# Designing a minibinder against a DUF4352 domain-containing protein

Our target was a DUF4352 domain-containing protein from unclassified Betaproteobacteria.

Target sequence: MASAQPLPSRSSDAAGVTVTVKSLGLTPGAKTWDFEIAMNTHTQTLDQDLARVSVLVDDGGKQYTPSAWKGDHPGGHHRKGVLQFAPVPGNPKSLELRIQGIGTPEVRVFAWTLR

Starting minibinder, 94 residues: RQAEIQRLLDEYYAEADAALLDLYFNGPGDELTPEQQRELEEDEAEFNRLFAEAKARGLLTPRQIKVMRDDMRDNPFVALAYGRAYVEFFREIL

Predicted starting complex, target first:
């Protein structure tokens, strides 16, 4: 049985904006599942409401919306914070965090295999 | 000349971006340490001096000026990471 570990960080570099995502570990008993997100750019202002443009998708294709964004307010060229979700039921085998509208119409996808 | 300046600036950005991510993901907490605060104050003073000189010489585009000003007016972690990089960048081009 594998023990819970932090998920590998993932990065998306598109349209002059780098988005980096790291999770501190996703346990079924946790109150929230937290994704640390950093966004960095040198060409534009980061105005997105991450709680409104993000979804978490399990291996069955079900989508979950964030419960909170605890981080830097919209604006500036560098933003950091924690995007929170309720734990996904059913011990999912994989997850995708999808974030849209960050400098490009294409959705940024960050994927992990949990088990 | 501007293409060369931007290319050099991008090298300093790569280093500063990595430093900021390290502060964000591996740093000690929500505030700068006293040593980091002293470093930031020194770099801000030097940044202001060099930034004014670079602008006076016409070396920066309006976009570069806006981004640099915004970074130094951002939160302390951002200002620490990019203030050092900008000072070193200016020392190279001036």
């Amino acid at each position: 049985m594998a023990s819970a570990q932090p998920l590998p960080s993932r990065s998306s570099d598109a349209a002059g904006v780098t988005v980096t995502v790291k999770s501190l570990g996703l346990t079924p008993g946790a109150k929230t599942w937290d994704f640390e997100i950093a966004m960095n750019t040198h060409t534009q202002t980061l105005d997105q409401d991450l709680a409104r443009v993000s979804v978490l998708v399990d291996d069955g294709g079900k989508q979950y919306t964030p419960s909170a964004w605890k981080g830097d307010h919209p604006g500036g060229h560098h933003r950091k914070g924690v995007l929170q979700f309720a734990p996904v039921p059913g011990n999912p085998k994989s997850l995708e965090l999808r974030i849209q509208g960050i400098g490009t119409p294409e959705v940024r996808v960050f994927a992990w295999t949990l088990r | 000349r501007q293409a060369e300046i931007q290319r050099l600036l991008d090298e300093y950005y790569a280093e500063a971006d990595a430093a900021l991510l390290d502060l964000y993901f591996n740093g000690p907490g929500d505030e700068l340490t006293p040593e980091q605060q002293r470093e930031l104050e020194e770099d801000e003073a030097e940044f202001n001096r060099l930034f004014a000189e670079a602008k006076a010489r016409g070396l920066l585009t309006p976009r570069q000026i806006k981004v640099m000003r915004d970074d130094m007016r951002d939160n302390p972690f951002v200002a620490l990471a990019y203030g050092r990089a900008y000072v070193e960048f200016f020392r190279e081009i001036l």

Nothing here was tested at the bench: the structures, and every effect on binding, were predicted by a model.

## 1. Asp17 to Asn, Asp70 to Leu, Asp71 to Ala

The first variant carried three substitutions: Asp17 to Asn on the binder's first helix, and Asp70 to Leu and Asp71 to Ala on its third. It was predicted to bind far more weakly than the starting design, which remained the current lead.

In that lead, the three aspartates hydrogen-bonded to the target's His42, His77 and His78 respectively, and Asp70 also packed against His77. In the variant, the model could not place the binder with confidence, so no new contacts could be read. A likely factor is that Leu and Ala side chains cannot hydrogen-bond to histidines, though the three changes were not separated.

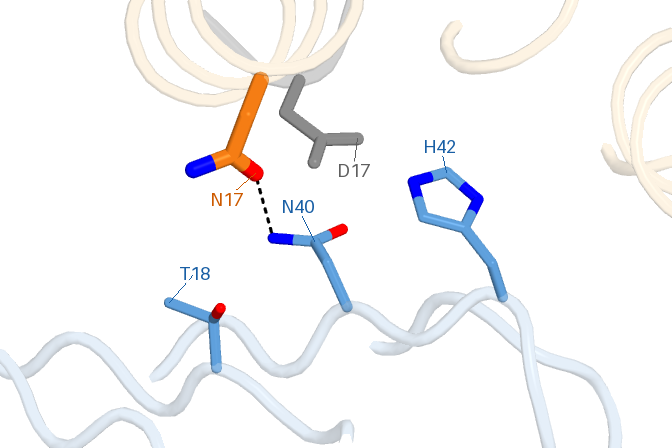
Close-up of the binder's Asp17 to Asn substitution, old side chain in gray and new one in orange, with the target's Thr18, Asn40 and His42 in blue. Throughout, dashed lines are the polar contacts of just the one model drawn; the text goes by what most predictions agree on, which may be fewer bonds.

## 2. Leu20 to Gln, Phe25 to Lys, Asp70 to Gln, Asp71 to Tyr

Next came four substitutions together: Leu20 to Gln and Phe25 to Lys on the first helix, Asp70 to Gln and Asp71 to Tyr on the third. This variant also scored far below the current lead, and the starting design was kept.

Before the change, Leu20 packed on the target's His78, while Phe25 lay over Thr20, Lys22 and Glu36. Asp70 and Asp71 bonded to His77 and His78. Again the model gave no reliable placement. Lys25 would have brought a positive charge towards the target's Lys22, which may have hurt, but the group offers no way to assign blame.

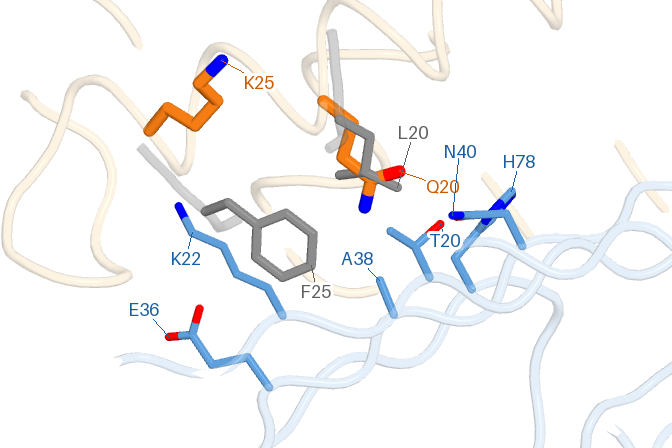
The binder's Leu20 to Gln and Phe25 to Lys substitutions, laid onto the earlier design's pose, with the target's Thr20, Lys22, Glu36, Ala38, Asn40 and His78.

## 3. Tyr24 to Phe

The third variant made one substitution on the first helix, Tyr24 to Phe. It was predicted to bind more tightly than the starting design and became the current lead.

Tyr24 had packed on the target's Ala38 and Lys80, and Phe24 did the same. The neighboring Phe25 additionally picked up Ala38. The substitution removed only a hydroxyl, so the gain may reflect a less polar ring suiting its place against Ala38.

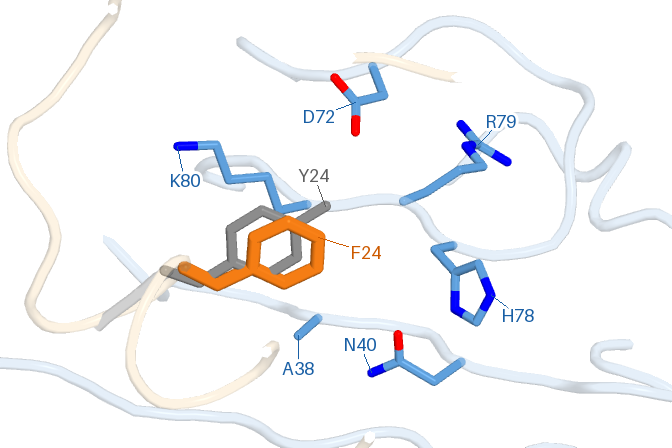
Close-up of the binder's Tyr24 to Phe substitution, with the target's Ala38, Asn40, Asp72, His78, Arg79 and Lys80.

## 4. Phe24 to Ser

We stayed at the same position and replaced Phe24 with Ser. This was expected to reduce affinity, so Phe24 stayed in the current lead.

Ser24 still touched the target's Lys80 but no longer reached Ala38. Leu21, one turn earlier on the helix, gained packing on Thr20, which evidently did not compensate. The simplest inference is size: serine is too small to replace the surface an aromatic ring had covered.

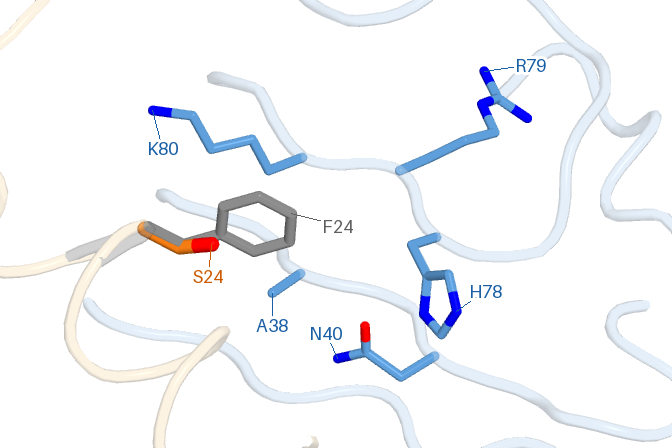
Close-up of the binder's Phe24 to Ser substitution, with the target's Ala38, Asn40, His78, Arg79 and Lys80.

## 5. Phe25 to Ile

The next variant changed the neighbor, Phe25 to Ile. It scored below the current lead and was set aside.

Phe25 had packed across the target's Thr20, Lys22, Glu36 and Ala38. With Ile25, that side-chain packing was gone, and what remained was a hydrogen bond from the residue's own backbone to Lys22. In this setting, the smaller side chain probably left too much of the surface uncovered.

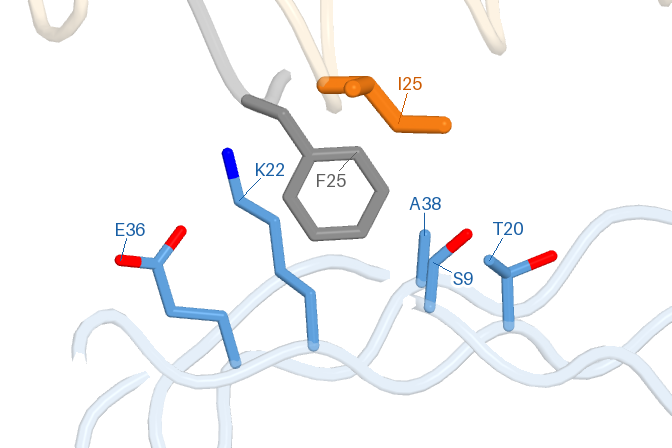
Close-up of the binder's Phe25 to Ile substitution, with the target's Ser9, Thr20, Lys22, Glu36 and Ala38.

## 6. Asp17 to Gln, Leu21 to Ile, Val67 to Met

Here three substitutions went in together: Asp17 to Gln and Leu21 to Ile on the first helix, and Val67 to Met on the third. The variant was expected to enhance affinity, and all three were carried into the new current lead.

Asp17 had bonded to and packed on the target's His42. Gln17 turned instead to Thr18, with a hydrogen bond, and packed on Thr18 and Asn40. Ile21 settled on Thr20, where Leu21 had made only fleeting contact. Met67 covered His77 as well as His42, and Asp71 gained a hydrogen bond to His42. Met's longer side chain may explain its wider reach, but the improvement belongs to the set.

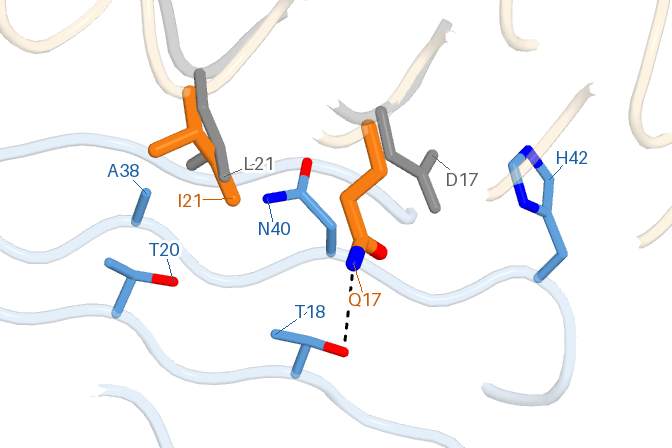
Close-up of the binder's Asp17 to Gln and Leu21 to Ile substitutions, with the target's Thr18, Thr20, Ala38, Asn40 and His42.

## 7. Tyr13 to Gln

We then replaced Tyr13, near the start of the first helix, with Gln. The variant was predicted to bind more weakly, and the current lead stood.

Both side chains packed on the target's His42, so the direct contact survived. Across the interface, however, Met67 and Asp70 both lost their packing on His77. Giving up an aromatic ring beside a histidine is a plausible cost, since glutamine offers no comparable flat, nonpolar face.

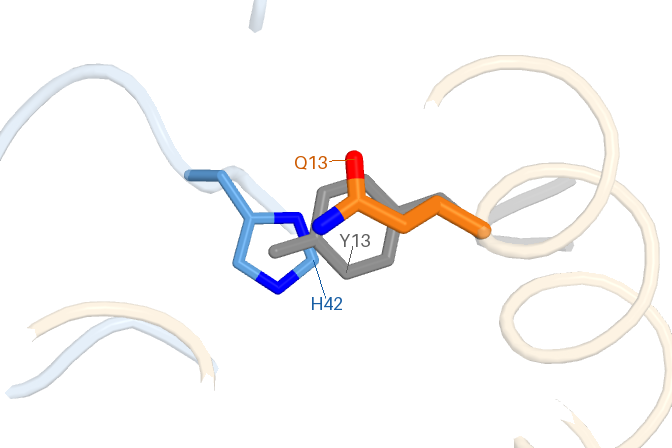
Close-up of the binder's Tyr13 to Gln substitution, with the target's His42.

## 8. Phe25 to Ala, Arg63 to Glu, Met67 to Phe, Pro76 to Ile

This variant combined Phe25 to Ala, Arg63 to Glu, Met67 to Phe and Pro76 to Ile. It scored far below the current lead, which did not change.

Phe25 had been packing on the target's Thr20, Lys22, Glu36 and Ala38, and Met67 on His42 and His77. Arg63's side chain had bonded to the backbone of His42, while Pro76 had no lasting contact. The variant's placement was too uncertain to interpret. Losing the large ring at position 25 and reversing the charge at 63 are both reasonable suspects, but neither was isolated.

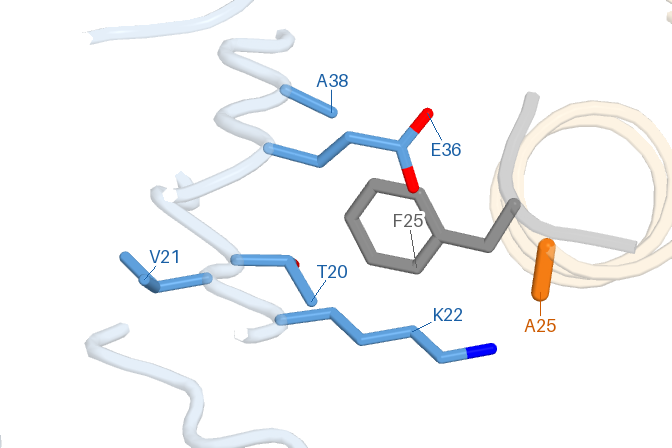
The binder's Phe25 to Ala substitution, laid onto the earlier design's pose, with the target's Thr20, Val21, Lys22, Glu36 and Ala38.

## 9. Asp30 to Glu

Next was a single loop substitution, Asp30 to Glu. Its predicted affinity was essentially unchanged, so the current lead was kept as it was.

Neither side chain held a steady contact with the target. The swap also preserved the negative charge and added little length, which fits the flat result.

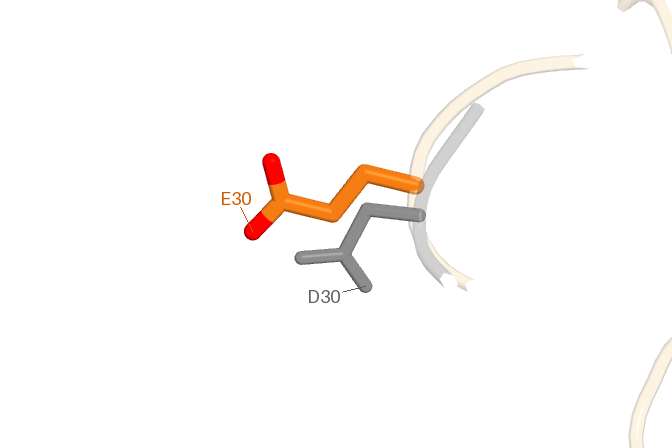
Close-up of the binder's Asp30 to Glu substitution, with no target residue close enough to be drawn.

## 10. Asp74 to Tyr

Another loop position followed, Asp74 to Tyr. This one was expected to reduce affinity and was not carried forward.

Asp74 had made only marginal contact with the target's His78, and Tyr74 made no steady contact at all. Asp70 also lost its packing on His77. These are small shifts, and they do not fully explain the drop.

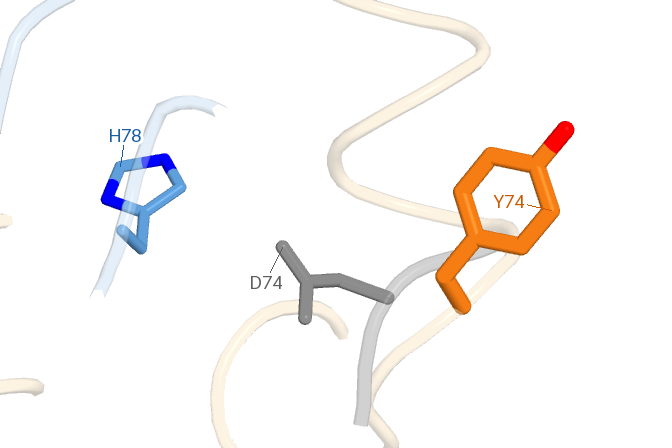
Close-up of the binder's Asp74 to Tyr substitution, with the target's His78.

## 11. Ile21 to Glu, Phe24 to Tyr, Phe25 to Trp, Tyr82 to Glu

Four substitutions came next: Ile21 to Glu, Phe24 to Tyr and Phe25 to Trp on the first helix, with Tyr82 to Glu on the fourth. Together they were predicted to bind more weakly, and the current lead held.

Glu21 exchanged packing on the target's Thr20 for a hydrogen bond to it. Tyr24 still packed on Ala38 and Lys80 but lost its backbone bond to Lys80, and Trp25 no longer reached Ala38. Glu82 bonded to His42 yet gave up His78. Elsewhere, Gln17's bond to Thr18 and Asn26's bond to Lys22 disappeared, despite new contacts from Arg63 and Asp74. One reading is that added polarity paid poorly for lost packing, though the effects were mixed.

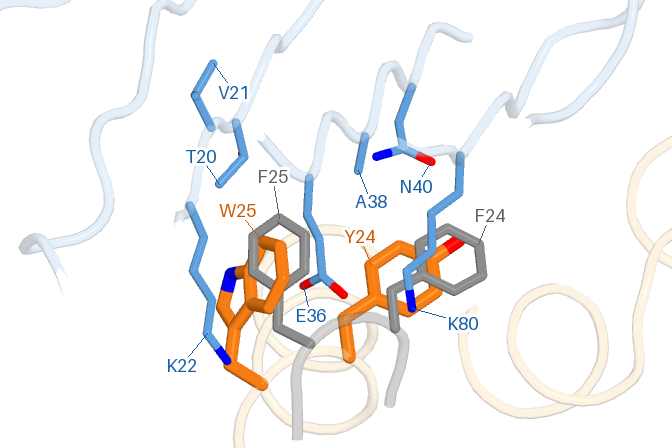
Close-up of the binder's Phe24 to Tyr and Phe25 to Trp substitutions, with the target's Thr20, Val21, Lys22, Glu36, Ala38, Asn40 and Lys80.

## 12. Phe24 to Tyr, Phe25 to Ala, Arg63 to Glu, Val78 to Glu

The twelfth variant joined Phe24 to Tyr, Phe25 to Ala, Arg63 to Glu and, on the fourth helix, Val78 to Glu. It was predicted to bind far more weakly, leaving the current lead in place.

The first three positions had the roles already described, and Val78 had packed on the target's His78. No trustworthy arrangement emerged for the variant. It removed nonpolar surface at 25 and 78 and reversed the charge at 63, a combination that could plausibly undermine binding.

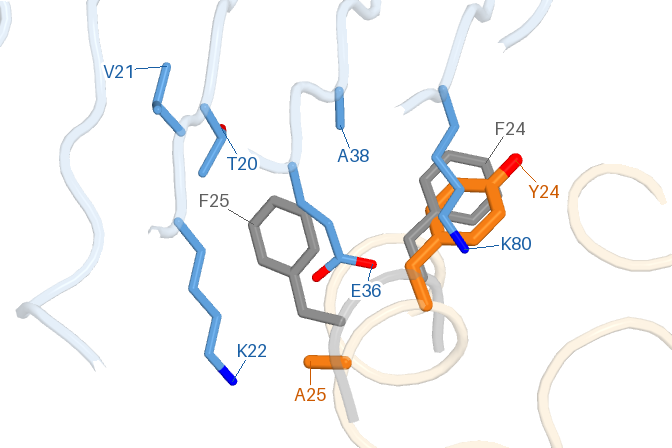
The binder's Phe24 to Tyr and Phe25 to Ala substitutions, laid onto the earlier design's pose, with the target's Thr20, Val21, Lys22, Glu36, Ala38 and Lys80.

## 13. Asp71 to Ile

This variant tested Asp71 to Ile alone, on the third helix. It scored far below the current lead, so Asp71 was retained.

Asp71 had hydrogen-bonded to both His42 and His78 of the target and packed on His42. Ile71 only grazed the two histidines. Tyr82 gained a bond to His42, but that was no substitute. Since isoleucine's side chain cannot hydrogen-bond, losing those two polar links is the likely reason.

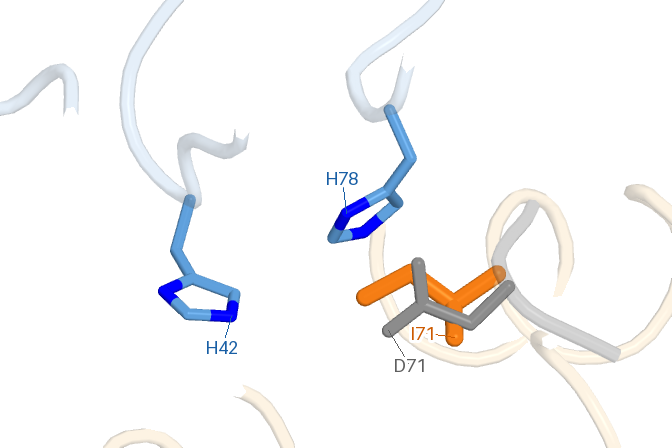
Close-up of the binder's Asp71 to Ile substitution, with the target's His42 and His78.

## 14. Tyr13 to Ile, Val78 to Pro, Tyr86 to Ser

Now Tyr13 became Ile, while the fourth helix took Val78 to Pro and Tyr86 to Ser. The variant was expected to reduce affinity severely, and the current lead continued.

Tyr13 had packed on the target's His42 and Val78 on His78, with Tyr86 only brushing His42. The model again found no dependable placement. Proline commonly disrupts helices, so Pro78 may have disturbed more than its own contact, but the three changes arrived together.

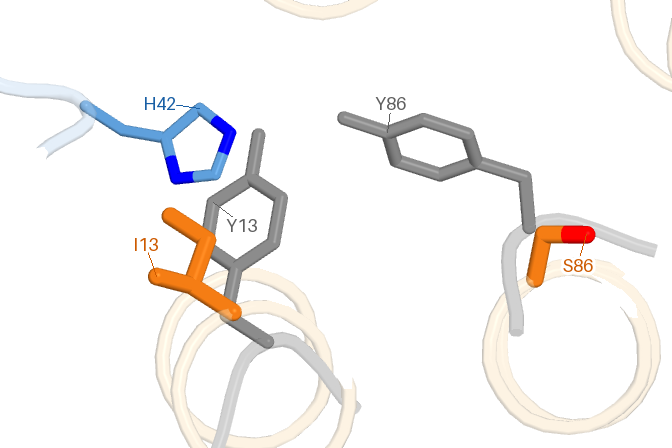
The binder's Tyr13 to Ile and Tyr86 to Ser substitutions, laid onto the earlier design's pose, with the target's His42.

## 15. Tyr13 to Trp

Position 13 returned on its own, this time as Tyr13 to Trp. The variant was predicted to bind more tightly, and Trp13 entered the current lead.

The listed contact was the same before and after: packing on the target's His42. Tryptophan's larger aromatic surface may cover that histidine better, although the contacts alone do not show it.

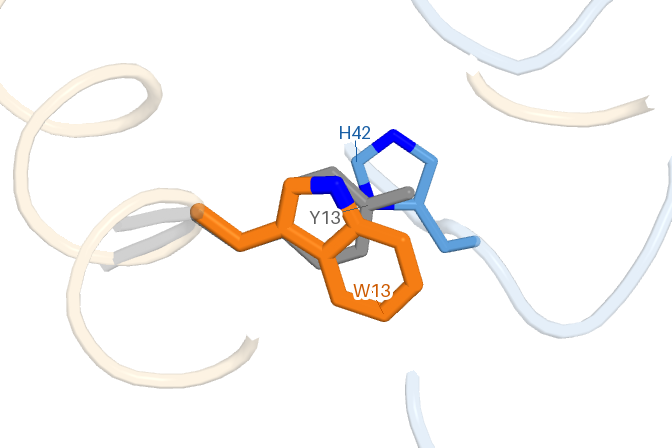
Close-up of the binder's Tyr13 to Trp substitution, with the target's His42.

## 16. Leu20 to Met, Ile21 to Met, Phe24 to Tyr

Three substitutions followed on the first helix: Leu20 to Met, Ile21 to Met and Phe24 to Tyr. The variant scored far below the current lead and was dropped.

Met20 left the target's His78 for Asn40. Met21 kept Thr20 and added Ala38, while Tyr24 kept Ala38 and Lys80. Phe25 lost Ala38, and Asn26 lost its bond to Lys22. The more flexible methionines may have fitted less well, but the modest contact changes do not account for so large a fall.

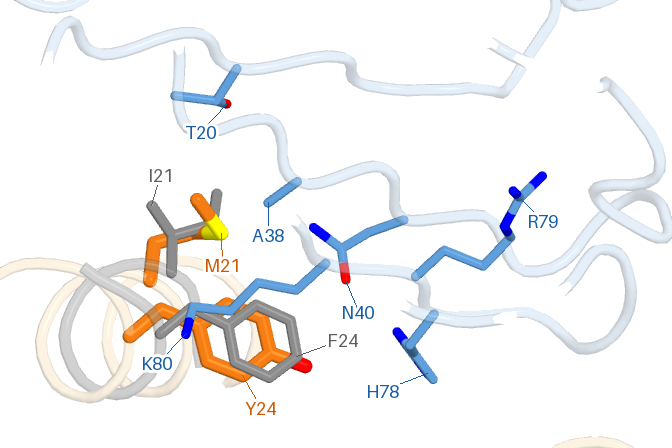
Close-up of the binder's Ile21 to Met and Phe24 to Tyr substitutions, with the target's Thr20, Ala38, Asn40, His78, Arg79 and Lys80.

## 17. Gln17 to Asp

Here Gln17 alone went back to the starting residue, Asp. It was predicted to bind more weakly in this context, so the current lead kept Gln17.

Asp17 packed on the target's Asn40 but lost both the bond to and the packing on Thr18. Asp70 lost its bond to His77, and Asp71 its packing on His42. Phe24 gained contacts with Glu36 and Gly81. Asp's shorter side chain may explain the lost reach to Thr18.

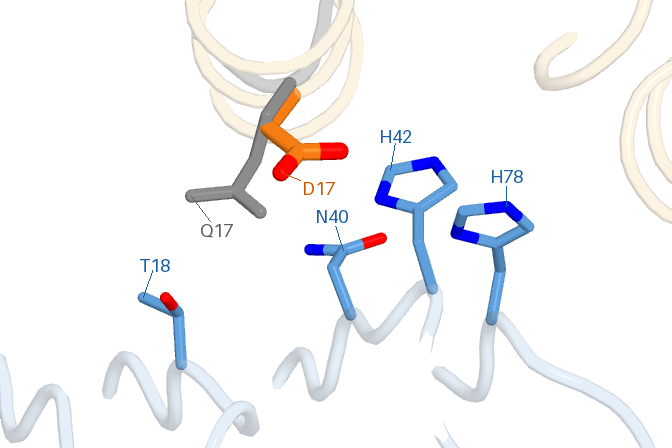
Close-up of the binder's Gln17 to Asp substitution, with the target's Thr18, Asn40, His42 and His78.

## 18. Met67 to Phe, Asp71 to Glu, Tyr82 to Asp

This variant paired Met67 to Phe and Asp71 to Glu on the third helix with Tyr82 to Asp on the fourth. It was predicted to bind far more weakly, and the current lead was unchanged.

All three original residues had worked on the target's histidines: Met67 on His42 and His77, Asp71 and Tyr82 on His42 and His78. The new binder could not be positioned confidently. Glu71 preserved the charge but was longer, and Asp82 removed an aromatic ring; either could have contributed.

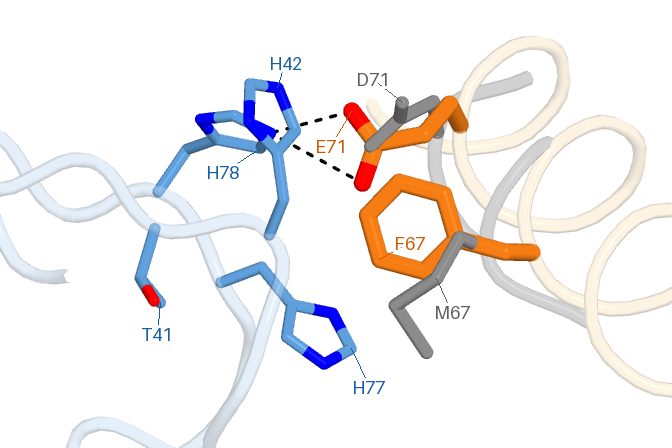
Close-up of the binder's Met67 to Phe and Asp71 to Glu substitutions, with the target's Thr41, His42, His77 and His78.

## 19. Gln17 to Asp, Phe25 to Ile, Tyr82 to His, Glu92 to Arg

The next variant brought together Gln17 to Asp, Phe25 to Ile, Tyr82 to His and Glu92 to Arg. It was expected to enhance affinity and replaced the current lead.

This time Asp17 bonded to the target's His42. Ile25 packed on Ser9 and Thr20, with its backbone bonded to Lys22. Phe24 gained Thr20 and a backbone bond to Lys22, and Ile21 gained Thr18. His82 kept its predecessor's packing on His42 and His78 and added a bond to His42. Losses included Asn26's bond to Lys22 and Asp70's contacts with His77. Residue 92 had no steady contact either way. New contacts nearby may have offset the smaller side chain at 25, but no single substitution can claim the gain.

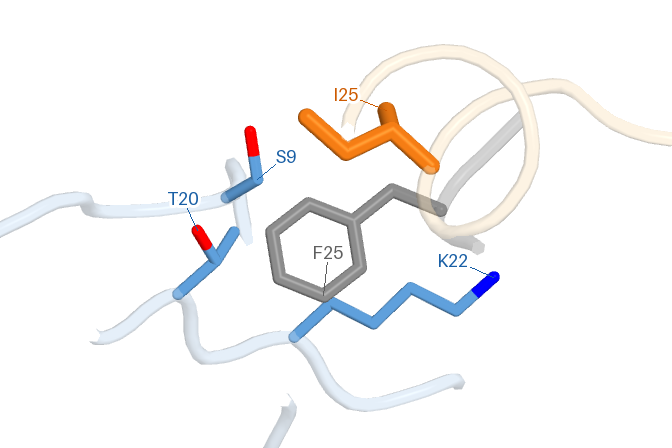
Close-up of the binder's Phe25 to Ile substitution, the old binder laid onto the new pose, with the target's Ser9, Thr20 and Lys22.

## The final design

That last variant was the overall best, and was predicted to bind far more tightly than the starting design.

Final binder sequence: RQAEIQRLLDEYWAEADAALIDLFINGPGDELTPEQQRELEEDEAEFNRLFAEAKARGLLTPRQIKMMRDDMRDNPFVALAHGRAYVEFFRRIL

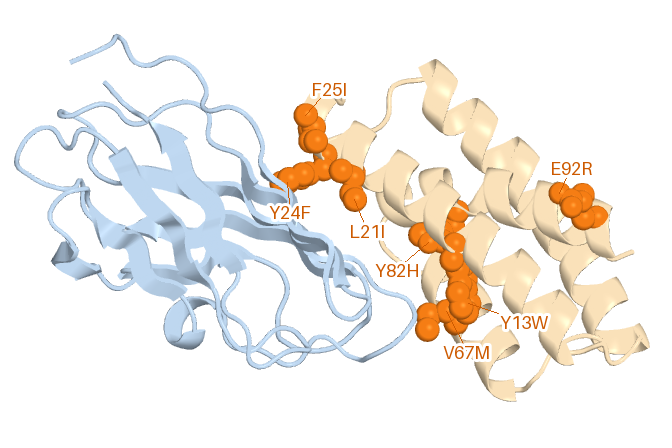
The whole final complex, target in pale blue and binder in pale orange, with side chains that differ from the start as orange spheres.

## What this target wants from a binder

The predictions favored a binder that answers the target's histidines, His42, His77 and His78, with aromatic and acidic groups. At position 13, a large aromatic did best: Trp over Tyr, and Tyr over Gln. At 71, Asp looked hard to replace; Ile alone was very costly, and Ala, Tyr and Glu appeared only in groups that failed. His82 belonged to a successful group, whereas acidic replacements there came in weaker ones.

Along Thr20, Lys22, Ala38 and Lys80, the predictions favored nonpolar side chains from the first helix. Phe24 beat both Tyr and Ser in single tests. Ile21 arrived with a successful group. Position 25 depended on its surroundings: Phe to Ile hurt alone but was part of the final improvement. Position 17 was similar, with Asp and Gln each serving in a lead.

Leu20, Arg63, Met67 and Val78 also held contacts in the final design. Their replacements failed only in combinations, so keeping them is prudent rather than proven. The clearest things to avoid were losing Asp71's hydrogen bonds, shrinking Phe24, and giving up the aromatic ring at 13.